The target is a glutaredoxin domain-containing protein from an Acidobacteriota bacterium.

Target sequence: MVKLIFYTRQNCHLCAVAKAVVRELQQYHDFQVEIRNVDDHPDWIRAYGDEVPVGIIGDRKVFKYRVKEDQLRLAILAS

Starting nanobody, numbered sequentially: QVQLVESGGGLVQAGGSLRLSCAASGLTISNSVNGWFRQAPGKEREFVAAISTDGSTTYADSVKGRFTISRDNSKNTQYLQMNSLKPEDTAVYYCAALELSYGYDDVDELYWGQGTQVTVSS

All structures and binding outcomes here are computed predictions, not measurements.

Q: What do S32→T in the binder's CDR1 and Y102→M in CDR3 do?

A: Predicted affinity increases, and this becomes the working design. Neither position holds a steady target contact before or after, so the contacts do not explain the gain.

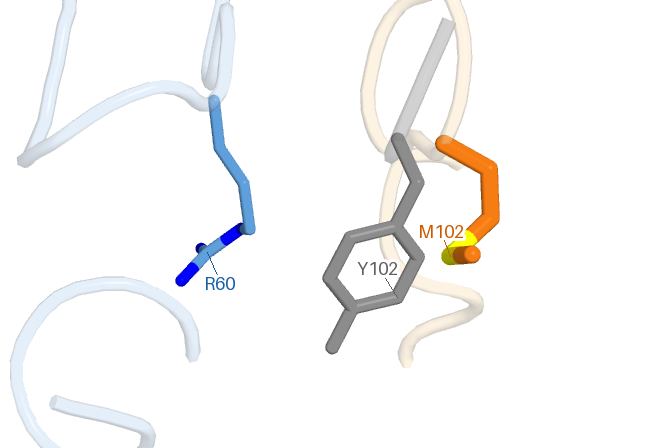
Y102→M is shown with target R60, with the old side chain gray, the new one orange and the target blue. Dashes in these pictures mark polar contacts in a single prediction; the text follows the consensus of the predictions, so the two can differ.

Q: How does the working design fare with L98→V and Y104→W in CDR3?

A: It comes out far behind in the prediction, with no reliable binding pose. L98 had packed against target Q71, L74 and A75, while Y104 only grazed target K61. Valine may be too short to reach that helix, though either edit could be responsible.

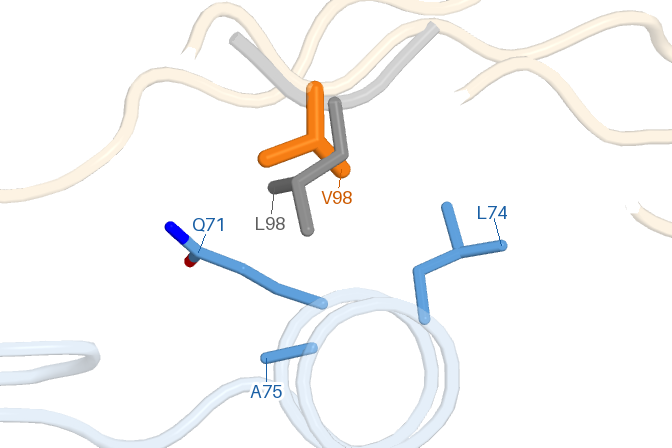
L98→V is shown with target Q71, L74 and A75.

Q: What about G35→N in CDR1 with E109→Q in CDR3?

A: Predicted affinity decreases sharply, and the binder cannot be placed with confidence. G35 had no lasting contact and E109 only brushed target Q71, so the old contacts explain little.

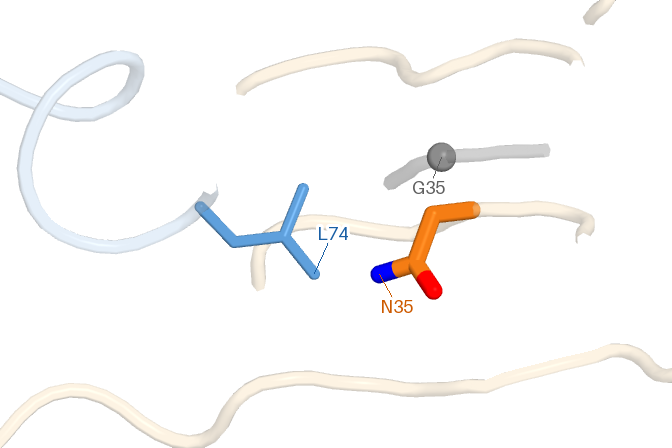
G35→N is shown with target L74.

Q: What follows from L100→N and E109→T in CDR3?

A: The design falls far behind in the prediction. N100 still lies against target R60 and adds a hydrogen bond to it, while T109 stays at the edge of target Q71. Binder D106 gains a salt bridge to target K64, but S101 loses its bond to the target's K61 backbone and D108 leaves target V62. Those losses may outweigh the additions.

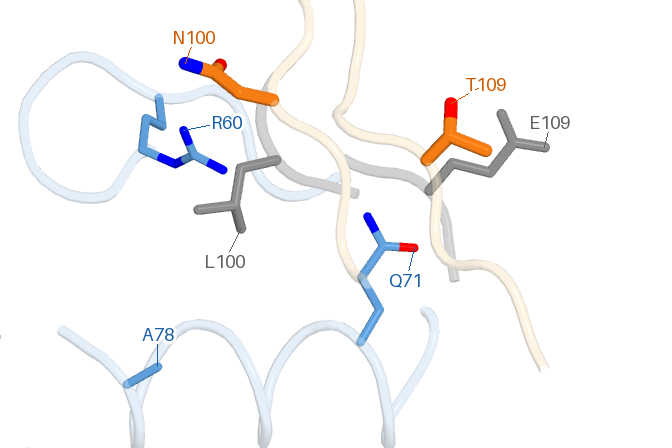
L100→N and E109→T are shown with target R60, Q71 and A78.

Q: How do D106→H and L110→W in CDR3 compare?

A: Predicted affinity decreases greatly, and no dependable complex emerges. L110 had rested on target D70 and Q71, whereas D106 hardly met target K61. Tryptophan may be too bulky beside the helix, but it is not tested alone.

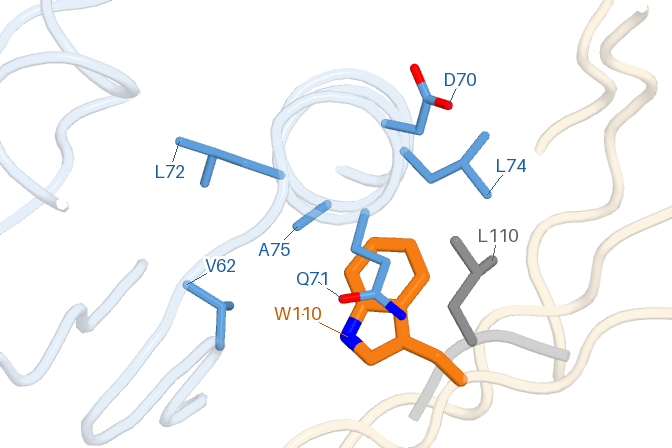
L110→W is shown with target residues including D70, Q71 and L74.

Q: What if G35→N in CDR1 accompanies S101→L in CDR3?

A: The prediction puts this design far behind, with its pose uncertain. G35 had no steady partner, but S101 hydrogen-bonded to the backbone of target K61, which a leucine side chain cannot do.

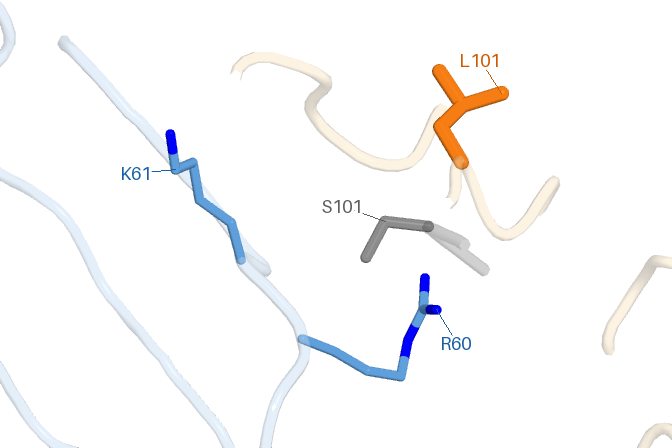
S101→L is shown with target R60 and K61.

Q: What does the charge reversal D105→K in CDR3 do?

A: It comes out ahead in the prediction and joins the working design. Neither residue steadily touches the target, but neighboring D106 now packs against target K61 and forms a salt bridge with it, despite nearing the like charge of target E51. The benefit is plausibly indirect, through a shift in the loop.

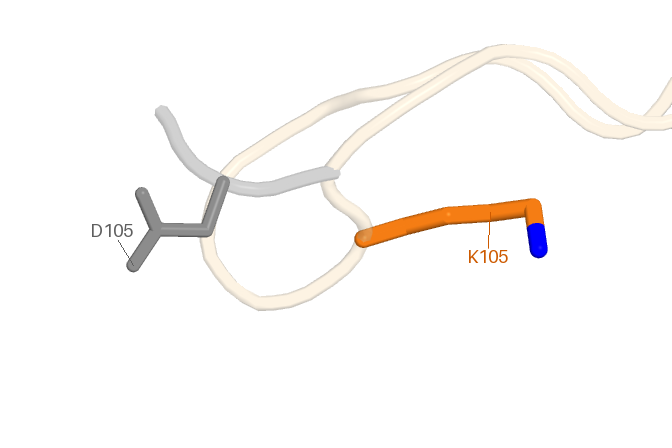
D105→K is shown with the old binder laid onto the new pose.

Q: How do V107→T and D108→G in CDR3 fare?

A: Predicted affinity decreases. T107 keeps valine's contacts with target K61, F63 and K64, adding V62 and a backbone bond to Q71. G108 retains its backbone bond to target Q71 but loses the R60 salt bridge, K61 backbone pairing and V62 packing. Binder D106 also lets go of target K61, suggesting a looser hold on the strand.

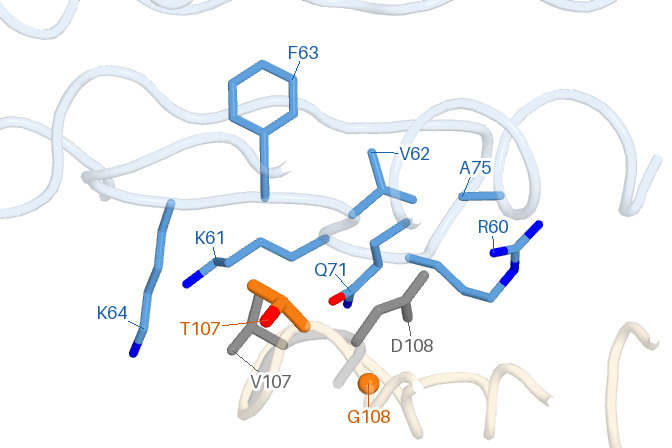
V107→T and D108→G are shown with target R60 through K64, Q71 and A75.

Q: What comes of D108→H with L110→V in CDR3?

A: The design lands far behind in the prediction. V110 meets target Q71 as leucine did. Like glycine, H108 gives up target R60, K61 and V62, and binder S101 loses its bond to K61 too. Removing the acid opposite an arginine probably contributes.

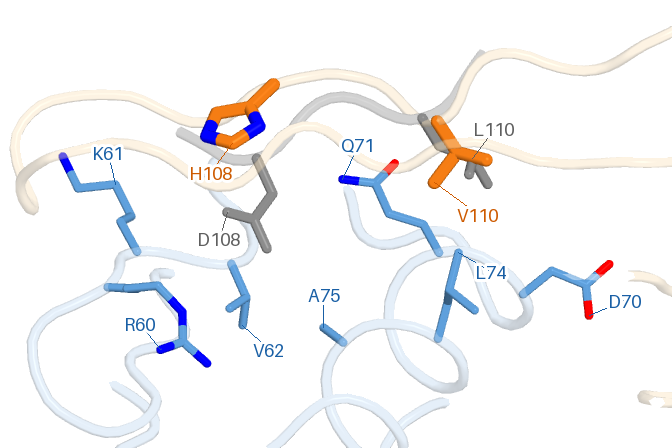
D108→H and L110→V are shown with target residues including R60, K61, V62 and Q71.

Q: What happens with S52→T in CDR2 and S101→Y in CDR3?

A: There is a large decrease in predicted affinity. Position 52 just skims target L77 and A78 either way. Y101 loses the bond to target K61, and D106 its salt bridge there, while binder G103 and Y104 find target D59. The ring may push CDR3 into another arrangement.

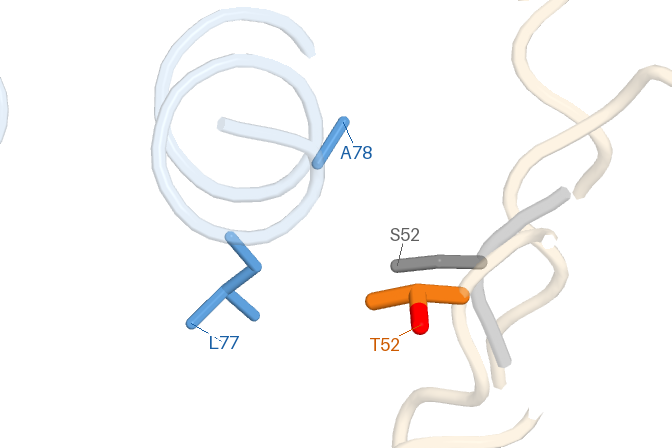
S52→T is shown with target L77 and A78.

Q: Where do I29→V in CDR1 and the reversion K105→D in CDR3 leave the design?

A: It comes out behind in the prediction. Neither position has a steady contact, but binder D106 loses its packing and salt bridge with target K61. That mirrors the earlier charge reversal and supports an indirect role for K105.

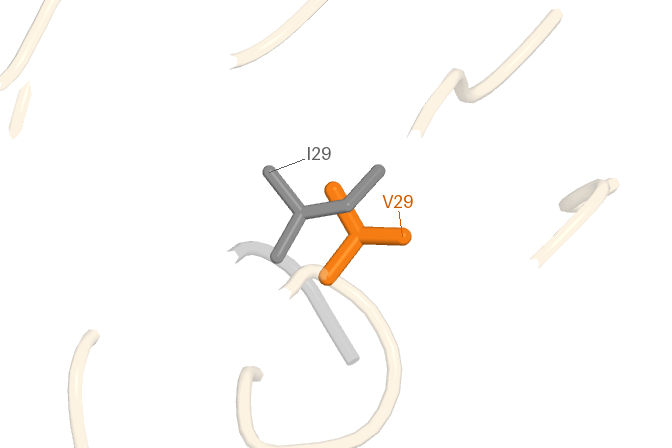
I29→V is shown, with no target residue close enough to draw.

Q: What does the reversion M102→Y in CDR3 do alone?

A: Predicted affinity is essentially unchanged, and M102 stays. Tyrosine adds packing against target R60 without evident benefit. This hints that T32 supplied the first gain, although the background now differs.

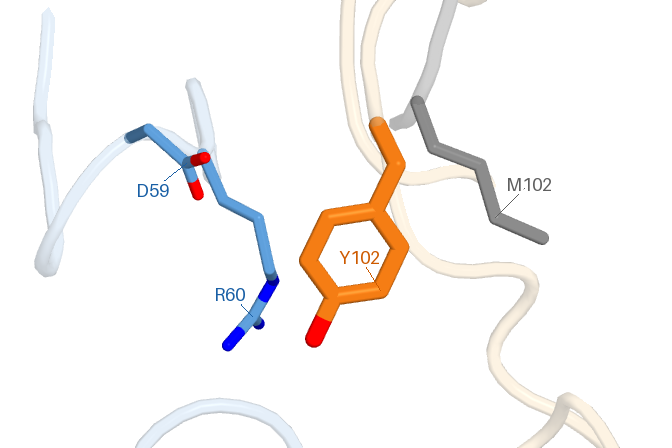
M102→Y is shown with target D59 and R60.

Q: How about L98→D and E109→V in CDR3?

A: The design trails far behind in the prediction and lacks a trustworthy pose. E109 was marginal at target Q71, while L98 covered target Q71, L74 and A75. Burying a charge on that largely nonpolar patch is likely costly.

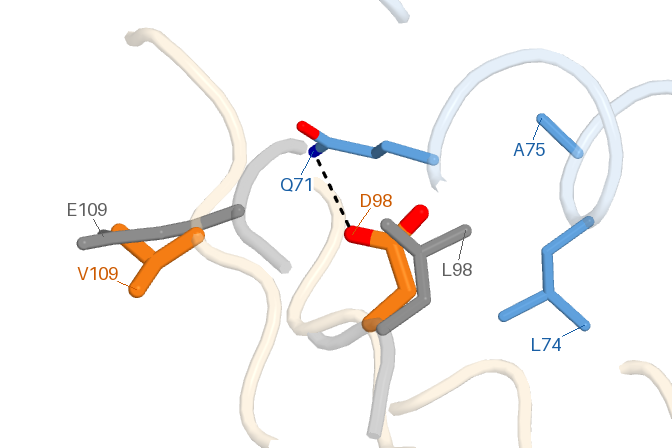
L98→D and E109→V are shown with target Q71, L74 and A75.

Q: What happens when S52→T is paired with T53→N in CDR2?

A: Predicted affinity increases, and both edits enter the working design. T52 packs against target L77, which serine only grazed. N53 hydrogen-bonds to the backbone of target S79, where threonine had no steady contact. Binder L100 also reaches target A78, while F47 leaves target L77. The added methyl and amide may both help anchor the helix end.

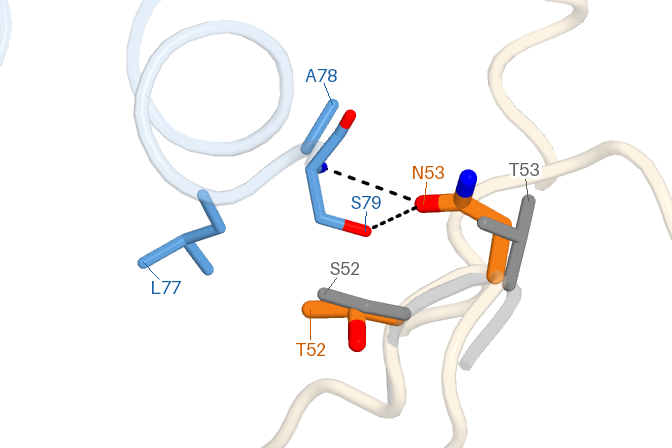
S52→T and T53→N are shown with target L77, A78 and S79.

Q: What do D106→L and D108→E in CDR3 bring?

A: A steep decrease in predicted affinity follows. L106 escapes the like charge of target E51 but forfeits salt bridges to K61 and K64. E108 preserves the contacts with target R60, K61 and V62, though binder L100 slips off R60. The lost bridges seem the likelier cause, but the longer acid may contribute.

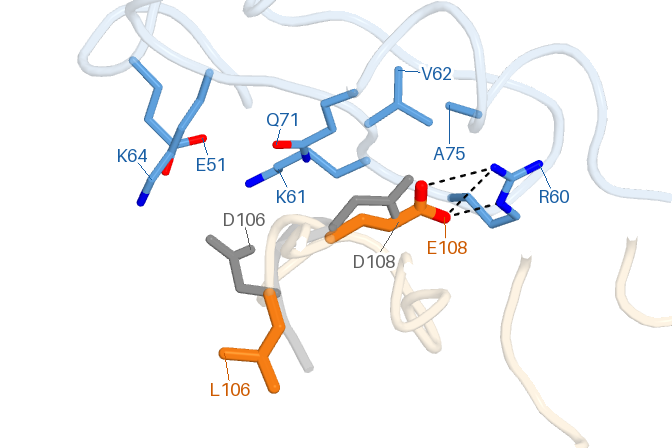
D106→L and D108→E are shown with target residues including E51, R60, K61 and K64.

Q: How does A96→Y at the base of CDR3 fare?

A: It comes out far behind in the prediction, without a convincing pose. Alanine only lightly touched target L74, and there is probably no room here for a ring.

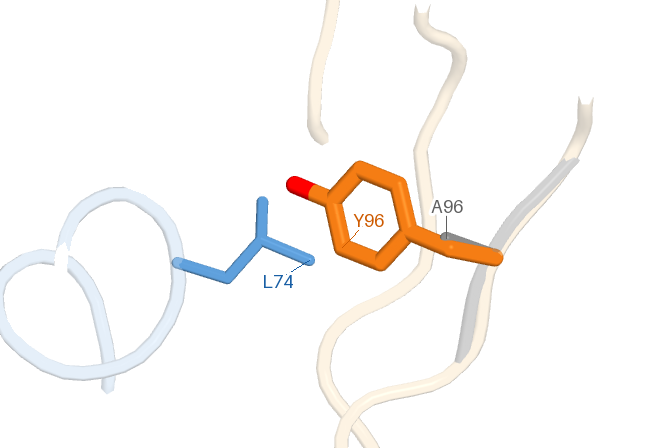
A96→Y is shown with target L74, with the variant laid onto the earlier design's pose.

Q: What about A50→L in CDR2 with L98→F in CDR3?

A: Predicted affinity decreases sharply, and the binder's placement is unresolved. A50 had brushed target L74 and L77, and L98 sat against target L74 and A75. Either larger residue could crowd the helix.

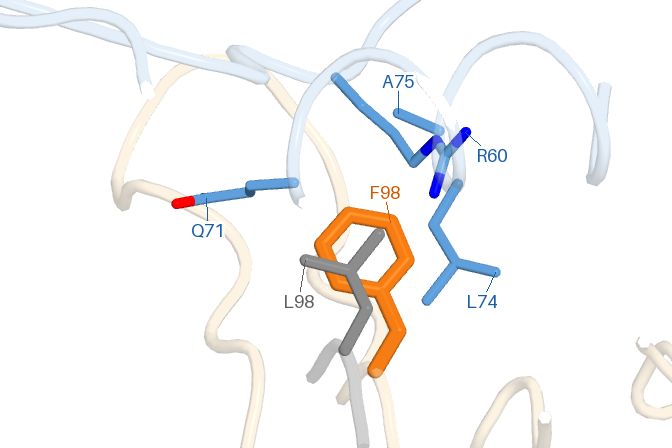
L98→F is shown with target R60, Q71, L74 and A75.

Q: What does S101→W in CDR3 do alone?

A: The prediction places it far behind. Tryptophan trades the hydrogen bond to the target's K61 backbone for a glancing contact with R60. As with leucine and tyrosine, the loss of serine's small hydroxyl side chain is a likely cause.

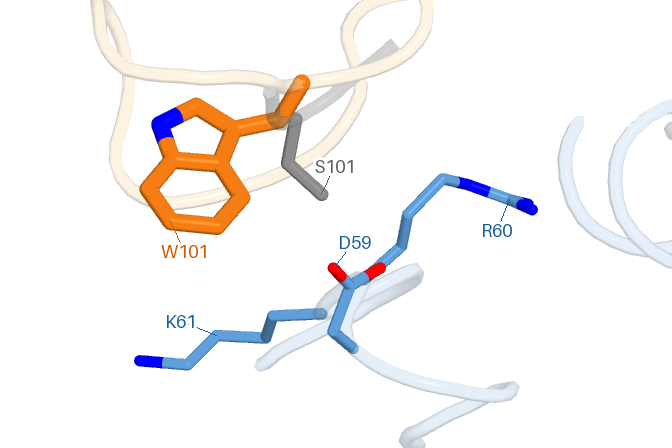
S101→W is shown with target D59, R60 and K61.

Q: How does T52→Q in CDR2 compare?

A: Predicted affinity decreases. Glutamine keeps the packing against target L77 and adds a bond to its backbone, while binder F47 regains L77. These contacts do not account for the loss.

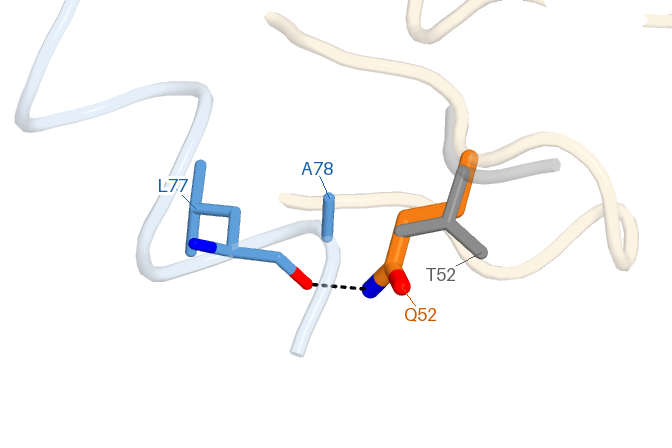
T52→Q is shown with target L77 and A78.

The best design carries S32→T, S52→T, T53→N, Y102→M and D105→K, and comes out far ahead of the start in the prediction, with a confidently modelled interface.

Final sequence: QVQLVESGGGLVQAGGSLRLSCAASGLTISNTVNGWFRQAPGKEREFVAAITNDGSTTYADSVKGRFTISRDNSKNTQYLQMNSLKPEDTAVYYCAALELSMGYKDVDELYWGQGTQVTVSS

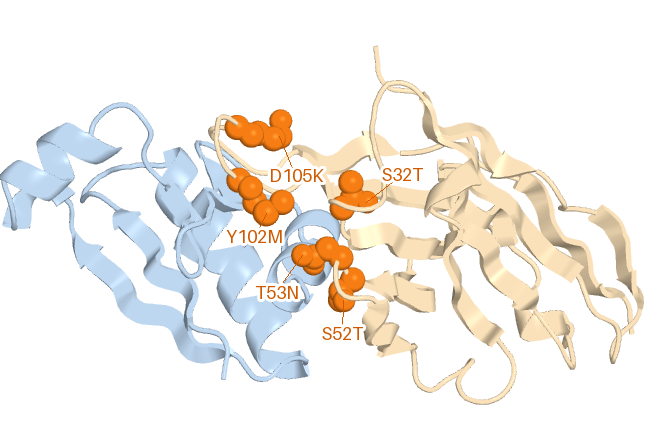
The final complex shows the target in pale blue, the binder in pale orange and the changed side chains as orange spheres.

The predictions favor a binder that holds both the target's helix and its neighboring strand. On the helix, nonpolar binder residues V33, F37 and L98 cover target L74, while R45 and W112 meet target D70, L110 meets Q71 and F47 meets R73. At the helix end, the favored binder pair is T52 with N53, offering compact packing and a hydrogen bond.

Along the positively charged strand, the predictions favor a small hydroxyl at binder position 101, aspartates at 106 and 108, and aliphatic packing from L100 and V107, with K105 apparently helping indirectly. They disfavor large rings at 96 and 101 and glutamine at 52. Every design replacing L98, D106, D108 or L110 also falls behind in the prediction, though always alongside another edit.